User: The target is small nuclear ribonucleoprotein G, from Opisthokonta.

Target sequence: MVSTPELKRYMDKKVVLQINGSRKVAGTMRGFDLFLNVVLDDAVELLQEEGKTSPLGSPTVIRGNSIVSIESLETVV

Starting binder: SYNRPLNARERRAMREILRIIREAEGRPSRTEMLMAIGSVLDEFSDDQVRSILRQVRREGGEEVEEKDFGLPPQ

The predicted pose of the binder on its target:
Amino acid sequence: MVSTPELKRYMDKKVVLQINGSRKVAGTMRGFDLFLNVVLDDAVELLQEEGKTSPLGSPTVIRGNSIVSIESLETVV
Amino acid sequence: SYNRPLNARERRAMREILRIIREAEGRPSRTEMLMAIGSVLDEFSDDQVRSILRQVRREGGEEVEEKDFGLPPQ
């Protein structure tokens, strides 16, 4: 489970969220709350067909209870 | 279809969301509004969220939709 301190390192980073139903959403993290709800800018869903995406928009809020994992597409230095 | 009648908990959530939308008029940030709504929706499944948001939109809350919360159209 991802905690609030861990989310701070993803702020303003391009991330991929793995969510329920084996779905993946990519976007730039712009905020989060105590319930681990996450705000994304320029969000897209990554479709199962390689290279295909479907736009979600800006802002998009992903509810914390839907998030399985988070990874950064950018180097954390 | 997620056009089914809402149960009592879902109706209370719908009313709270409509209140948040109404109070957000004049606020500078759509992001703050969506975060508040997301907090109300935290206890519900995706199917319940779809039902709640569809009723919110019918009641005049057309500013929000399912994709604002990562739920693709069906």
């Amino acid at each position: 489970m991802v905690s609030t301190p861990e989310l701070k390192r993803y702020m303003d980073k391009k991330v991929v969220l793995q969510i329920n139903g084996s779905r993946k959403v990519a976007g730039t993290m712009r905020g989060f709350d105590l319930f681990l709800n996450v705000v994304l800018d320029d969000a897209v869903e990554l479709l199962q067909e390689e290279g295909k995406t479907s736009p979600l928009g800006s802002p998009t809020v992903i509810r914390g209870n839907s998030i399985v994992s988070i990874e950064s597409l950018e180097t954390v230095v | 279809s997620y056009n089914r009648p809402l149960n009592a908990r879902e109706r209370r959530a719908m009313r709270e969301i409509l209140r948040i939308i109404r109070e957000a008029e004049g606020r500078p940030s759509r992001t703050e509004m969506l975060m508040a709504i997301g907090s109300v929706l935290d206890e519900f499944s995706d199917d319940q969220v779809r039902s709640i948001l569809r009723q919110v939109r019918r009641e005049g809350g057309e500013e929000v939709e399912e994709k604002d919360f990562g739920l693709p159209p069906q």

Advisor: Every structure and every effect on binding here is computed by a predictive model, not measured.

User: The first variant is L41→E, in binder helix 2, where the leucine's backbone hydrogen-bonds to target R63. It would impair predicted recognition of the target. True?

Advisor: True, predicted recognition is severely impaired, and no reliable pose emerges. Glutamate could offer the same backbone bond, so the trouble probably lies in trading a hydrophobic side chain for a charge. The starting design remains the incumbent.

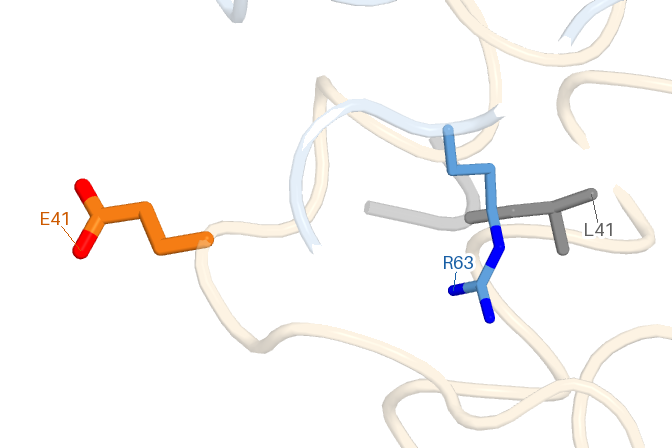
L41→E overlaid on the earlier pose near target R63, with the old side chain gray, the new one orange and target residues blue. Dashes in these pictures mark polar contacts in a single prediction; the description keeps to bonds found in a majority of the models.

User: V49, in binder helix 3, grazes target R63. Tell me plainly whether V49→Y helps or harms predicted binding.

Advisor: It harms it, so valine stays. The variant cannot be placed on the target with confidence. Perhaps the aromatic ring needs more room than this position offers.

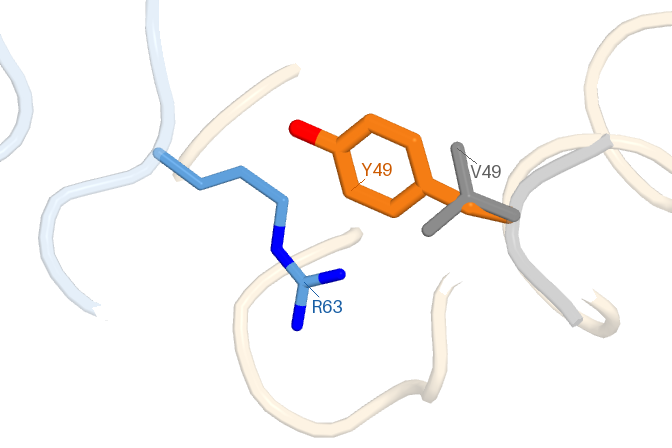
V49→Y beside target R63.

User: Binder loop residue P72 only brushes target R23 and E45. Classify predicted binding after P72→V as increased, decreased or unchanged.

Advisor: Essentially unchanged. Valine rests against target E45 and S54, but a hydrophobic contact with these polar residues seems to add little. The incumbent stands.

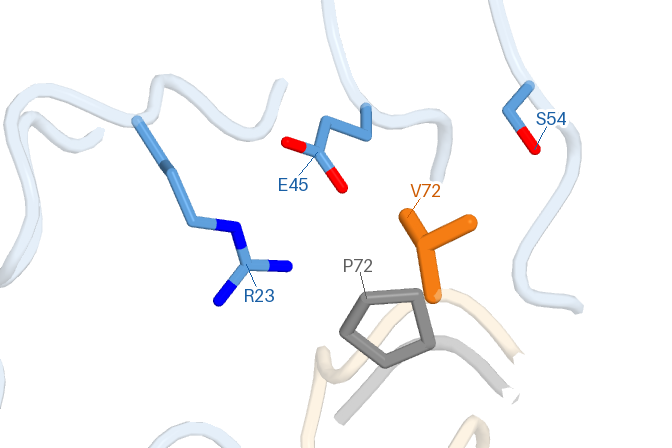
P72→V with target R23, E45 and S54.

User: P72→D puts an acid at that same lightly touching position. It would impair modelled recognition. True?

Advisor: Not true; modelled recognition stays about steady. Aspartate sits near the like charge of target E45, which a loosely held loop may be able to tolerate. Proline is retained.

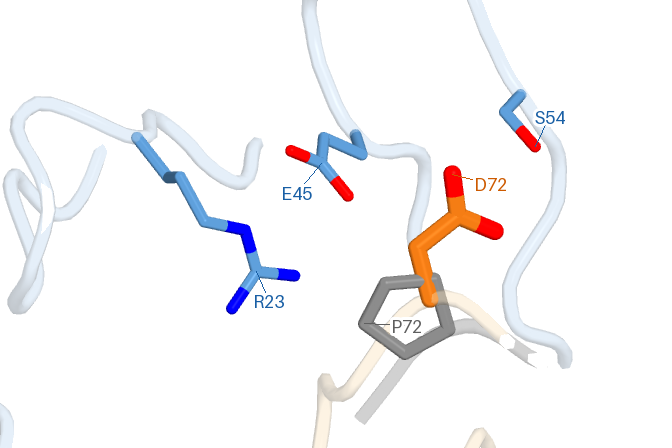
P72→D with target R23, E45 and S54.

User: G38, in binder helix 2, has only a faint contact with target N37. Does G38→A help or harm?

Advisor: It helps predicted binding, and this variant becomes the incumbent. Alanine packs against target V61, while binder K67 gains backbone hydrogen bonds with target G57 and T60. The methyl group plausibly fills a small gap, and alanine also favors a helix more than glycine does.

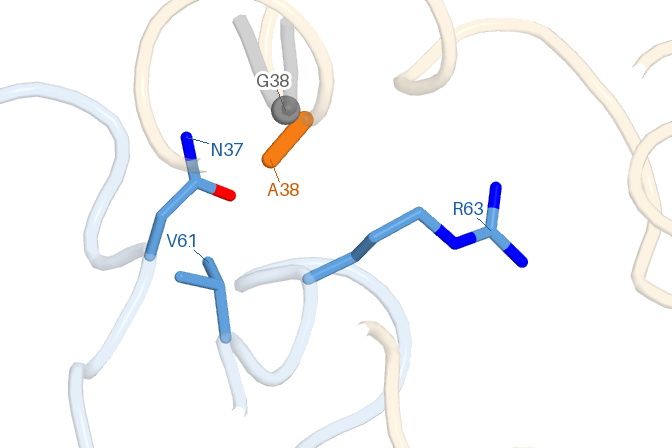
G38→A among target N37, V61 and R63.

User: Next along that helix, S39 skims target D33, F35 and N37. Is binding increased, decreased or unchanged by S39→Q?

Advisor: Greatly increased, in the prediction, so the replacement is carried forward. Glutamine hydrogen-bonds to target D33 and lies against F35, probably because it spans a distance serine cannot. Binder R30, A38 and D42 gain packing on target P59, N37 and F35 respectively, though K67 loses its recent bonds.

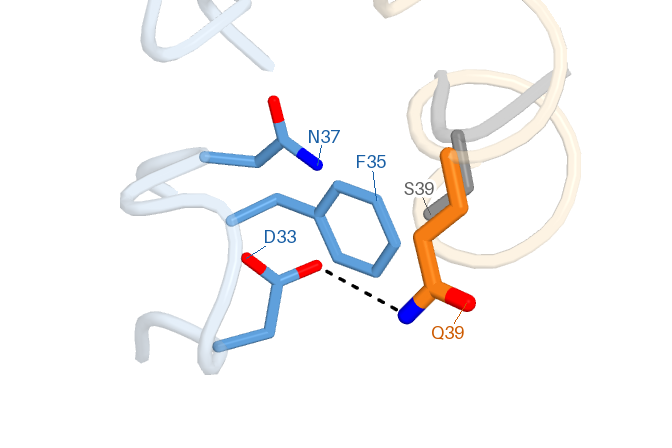
S39→Q with target D33, F35 and N37.

User: L34, in binder helix 2, rests on target V61. L34→A would impair predicted recognition. True?

Advisor: True, and the predicted loss is large, so leucine stays. Alanine still reaches V61, but binder R30, D42 and P72 lose their packing while K67 regains its bonds. This suggests that leucine's bulk helps set how the binder sits.

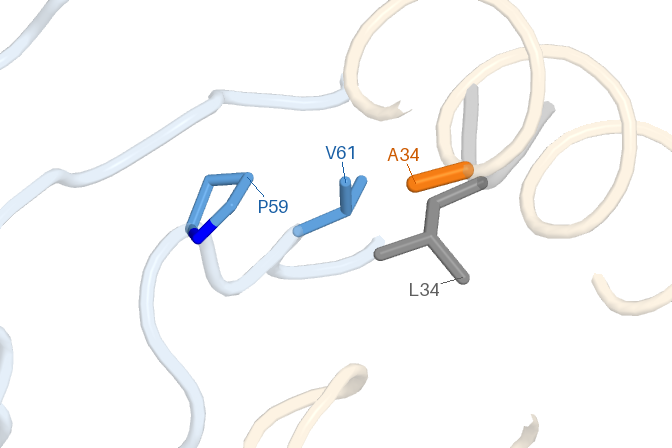
L34→A near target P59 and V61.

User: T31, also in binder helix 2, packs against target V39. Tell me plainly whether T31→A helps or harms.

Advisor: It helps modelled binding, giving a new incumbent. Alanine contacts target P59 instead. A small nonpolar side chain may fit better by that loop, and removing threonine's branch may steady the helix.

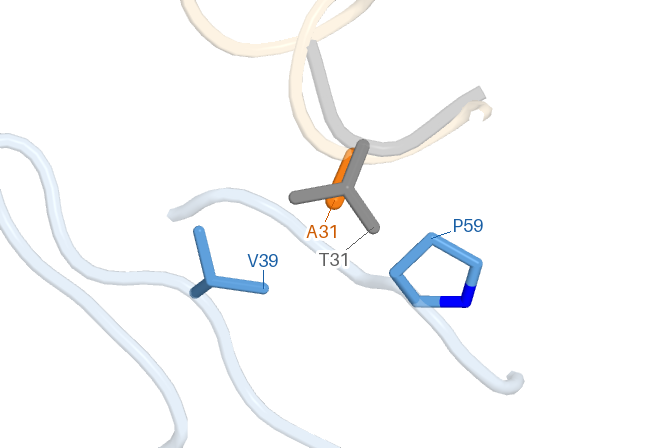
T31→A with target V39 and P59.

User: Binder loop residue F69 lies against target V61. Classify the effect of F69→M on binding.

Advisor: Decreased, as modelled, so phenylalanine stays. Methionine only grazes target T60 and V61, and binder D42 and V49 lose their packing on target F35 and R63. A flexible chain probably covers this strand less well than a broad ring.

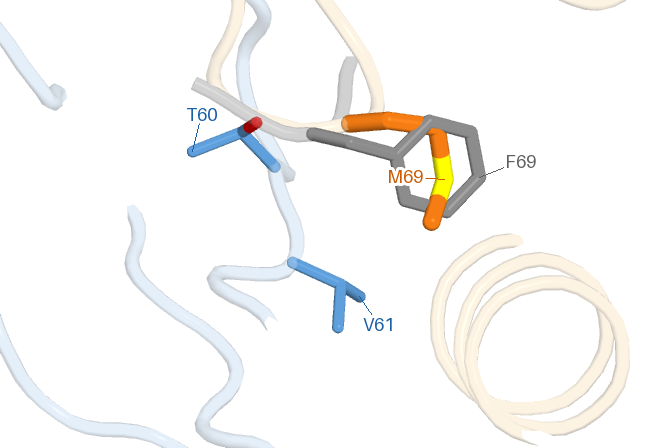
F69→M beside target T60 and V61.

User: S45, in a binder loop, just reaches target R63. S45→T would impair predicted recognition. True?

Advisor: Not true; predicted recognition holds roughly steady, and the incumbent is kept. Threonine touches R63 just as lightly, so its extra methyl group apparently finds little to do.

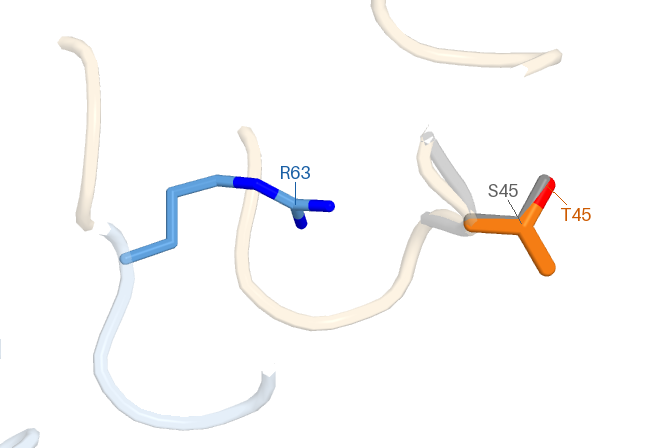
S45→T near target R63.

User: Binder loop residue P28 makes no consistent contact with the target. Does P28→L help or harm?

Advisor: It helps computed binding and joins the incumbent. Leucine has no consistent target contact either, so the contacts do not explain the gain.

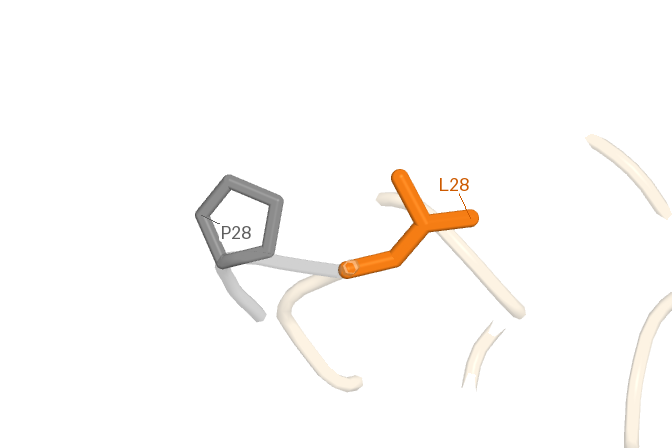
P28→L, with no target residue near enough to draw.

User: F44, in a binder loop, hydrogen-bonds through its backbone to target R63. Is binding increased, decreased or unchanged by F44→L?

Advisor: About unchanged in the prediction, so F44 stays. The bond to R63 persists, presumably because it needs no aromatic ring. Binder P72 gains packing on target R23, while binder D42 loses its backbone bond to target N65.

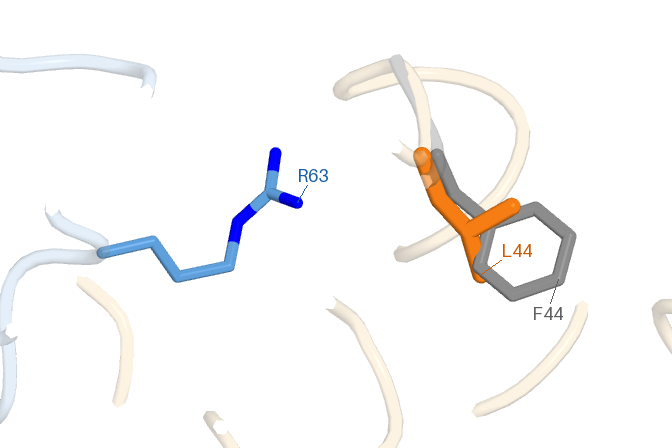
F44→L beside target R63.

User: F69→R replaces the binder loop's ring that rests on target V61. It would impair modelled recognition. True?

Advisor: True, modelled recognition is badly impaired, with no dependable pose, and the incumbent holds. A charged side chain is probably a poor partner for valine. Together with the methionine variant, this points to a preference for a hydrophobic ring here.

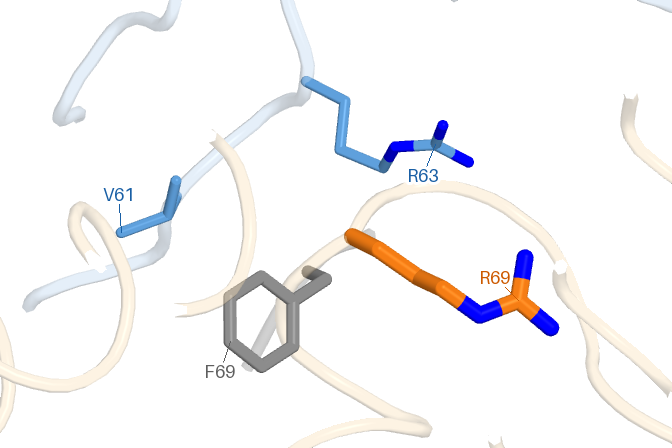
F69→R with target V61 and R63.

User: M35, in binder helix 2, spreads over target F32, D33, N37 and V39. Tell me plainly whether M35→L helps or harms.

Advisor: Neither, really, in predicted binding, so methionine remains. Leucine keeps target N37 and V39 and trades F32 and D33 for V61. This strand surface seems to accept either medium-sized hydrophobic residue.

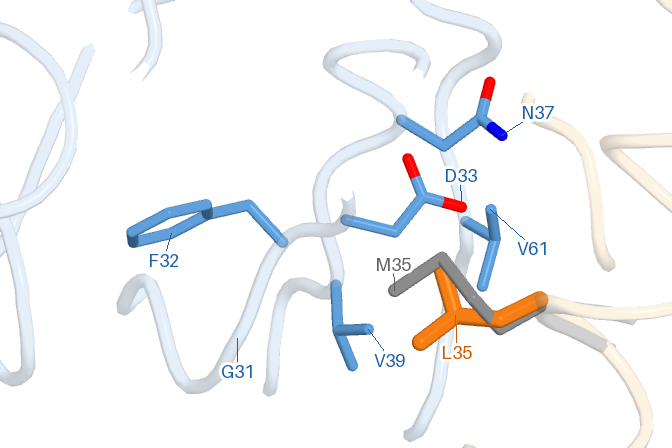
M35→L among target G31, F32, D33, N37, V39 and V61.

User: Q39, in binder helix 2, bonds to target D33 and packs against F35. Classify the effect of Q39→S on binding.

Advisor: Decreased, as computed, so glutamine stays. Serine hydrogen-bonds to target N37 instead, which apparently cannot make up for losing D33 and F35. That agrees with the earlier replacement in the opposite direction.

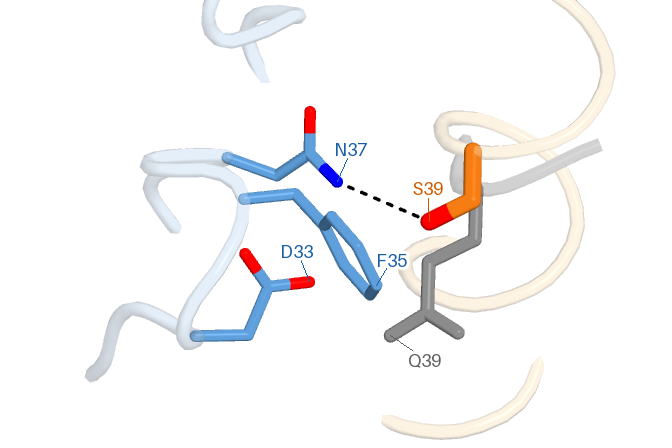
Q39→S with target D33, F35 and N37.

User: Binder loop residue G70 makes a backbone hydrogen bond to target R23. G70→W would impair predicted recognition. True?

Advisor: True, predicted recognition falls sharply, and glycine stays. Tryptophan contacts target I19, R23, V25, L56 and I62, and its backbone pairs with V61. However, the hydrogen bonds from binder Q39 to target D33 and from binder D42 to target N65 disappear. Fitting the ring in may pull the binder away from more valuable interactions.

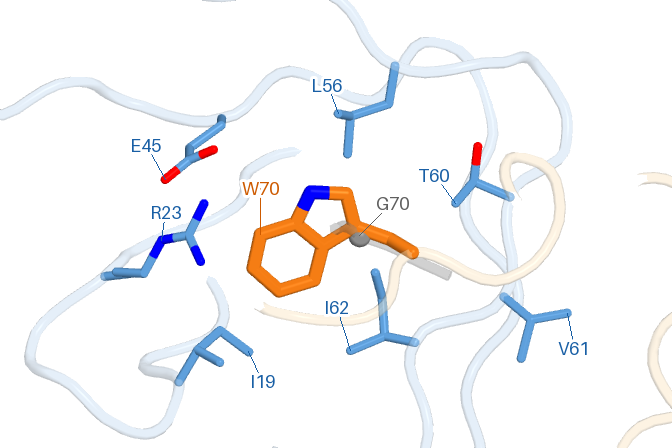
G70→W among target I19, R23, E45, L56, T60, V61 and I62.

User: A38, in binder helix 2, sits against target N37. Does A38→H help or harm?

Advisor: It greatly harms predicted binding, so alanine is kept. Histidine hydrogen-bonds to N37 and also contacts target V61 and R63, but binder A31, Q39 and L41 lose contacts with target P59, F35 and R63 respectively. The space seems to suit a methyl group, with glycine underfilling it and histidine crowding it.

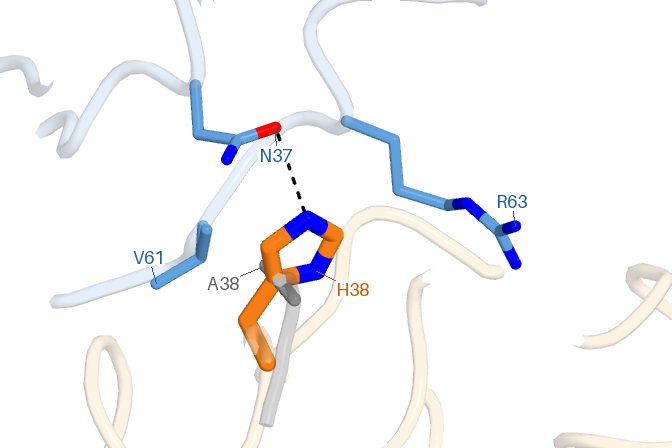
A38→H among target N37, V61 and R63.

User: Back in the binder loop, P72 lightly touches target R23 and E45. Is binding increased, decreased or unchanged by P72→T?

Advisor: Effectively unchanged, as modelled, and the incumbent stands. Threonine merely brushes target R23, E45 and L56. As with valine and aspartate, the side chain here appears to matter little.

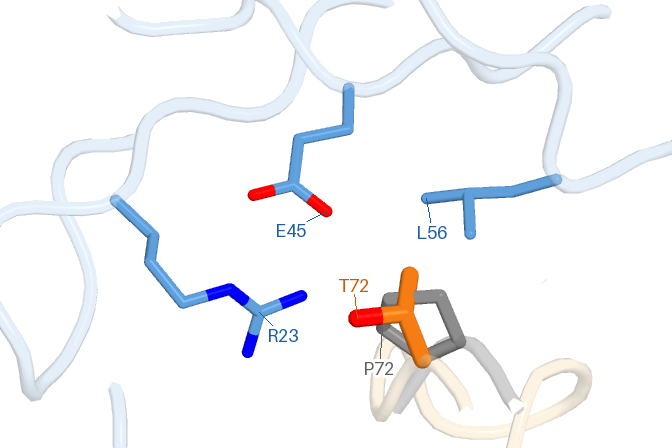
P72→T with target R23, E45 and L56.

User: In the incumbent's helix 2, L34 packs against target P59 and V61. L34→W would impair predicted recognition. True?

Advisor: True, the predicted impairment is severe, so leucine stays. Tryptophan keeps both partners, but binder D42, V49 and F69 lose their packing on target F35, R63 and V61. Since alanine also fares badly, this position probably needs an intermediate size.

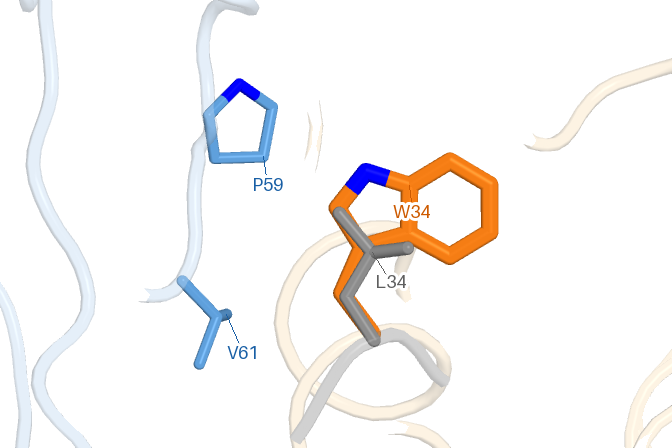
L34→W near target P59 and V61.

User: Which design ranks best overall, and what does this target want from a binder?

Advisor: The best design is: SYNRPLNARERRAMREILRIIREAEGRLSRAEMLMAIAQVLDEFSDDQVRSILRQVRREGGEEVEEKDFGLPPQ

It carries P28→L, T31→A, G38→A and S39→Q, and its predicted binding is far better than the start's, with a confidently modelled interface.

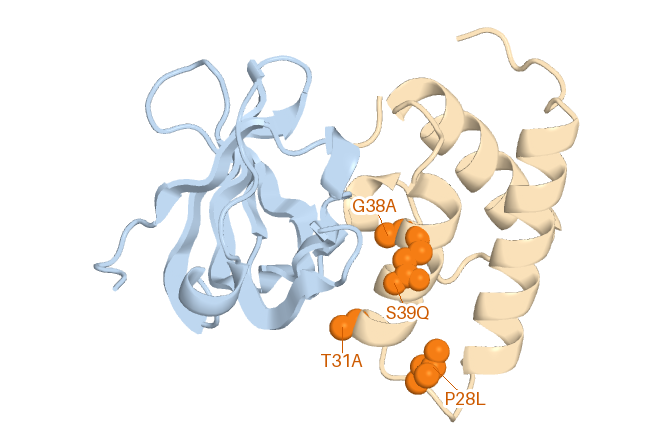
The final complex, with the target pale blue, the binder pale orange and side chains that differ from the start as orange spheres.

The predictions favor a helix fitted closely to the target's strands and adjoining loops. On the binder, that means alanine at 31 by target P59, leucine at 34 over P59 and V61, methionine or leucine at 35 over N37 and V39, and alanine at 38 against N37. Binder position 39 prefers glutamine, whose long polar side chain reaches target D33 and F35. Outside the helix, the predictions favor phenylalanine at 69 on target V61 and, for unclear reasons, leucine at 28.

Backbone hydrogen bonds support this modelled interface, linking binder L41 and F44 to target R63, D42 to target N65, D68 to target V61 and G70 to target R23. Binder D46 adds a salt bridge with R63, though no variant tests it. Binder positions 44, 45 and 72 tolerate the replacements tried.

The predictions argue against glutamate at binder position 41, methionine or arginine at 69, shortening 34 or 39, and bulky rings at 34, 38, 49 or 70, even where a ring makes new contacts of its own.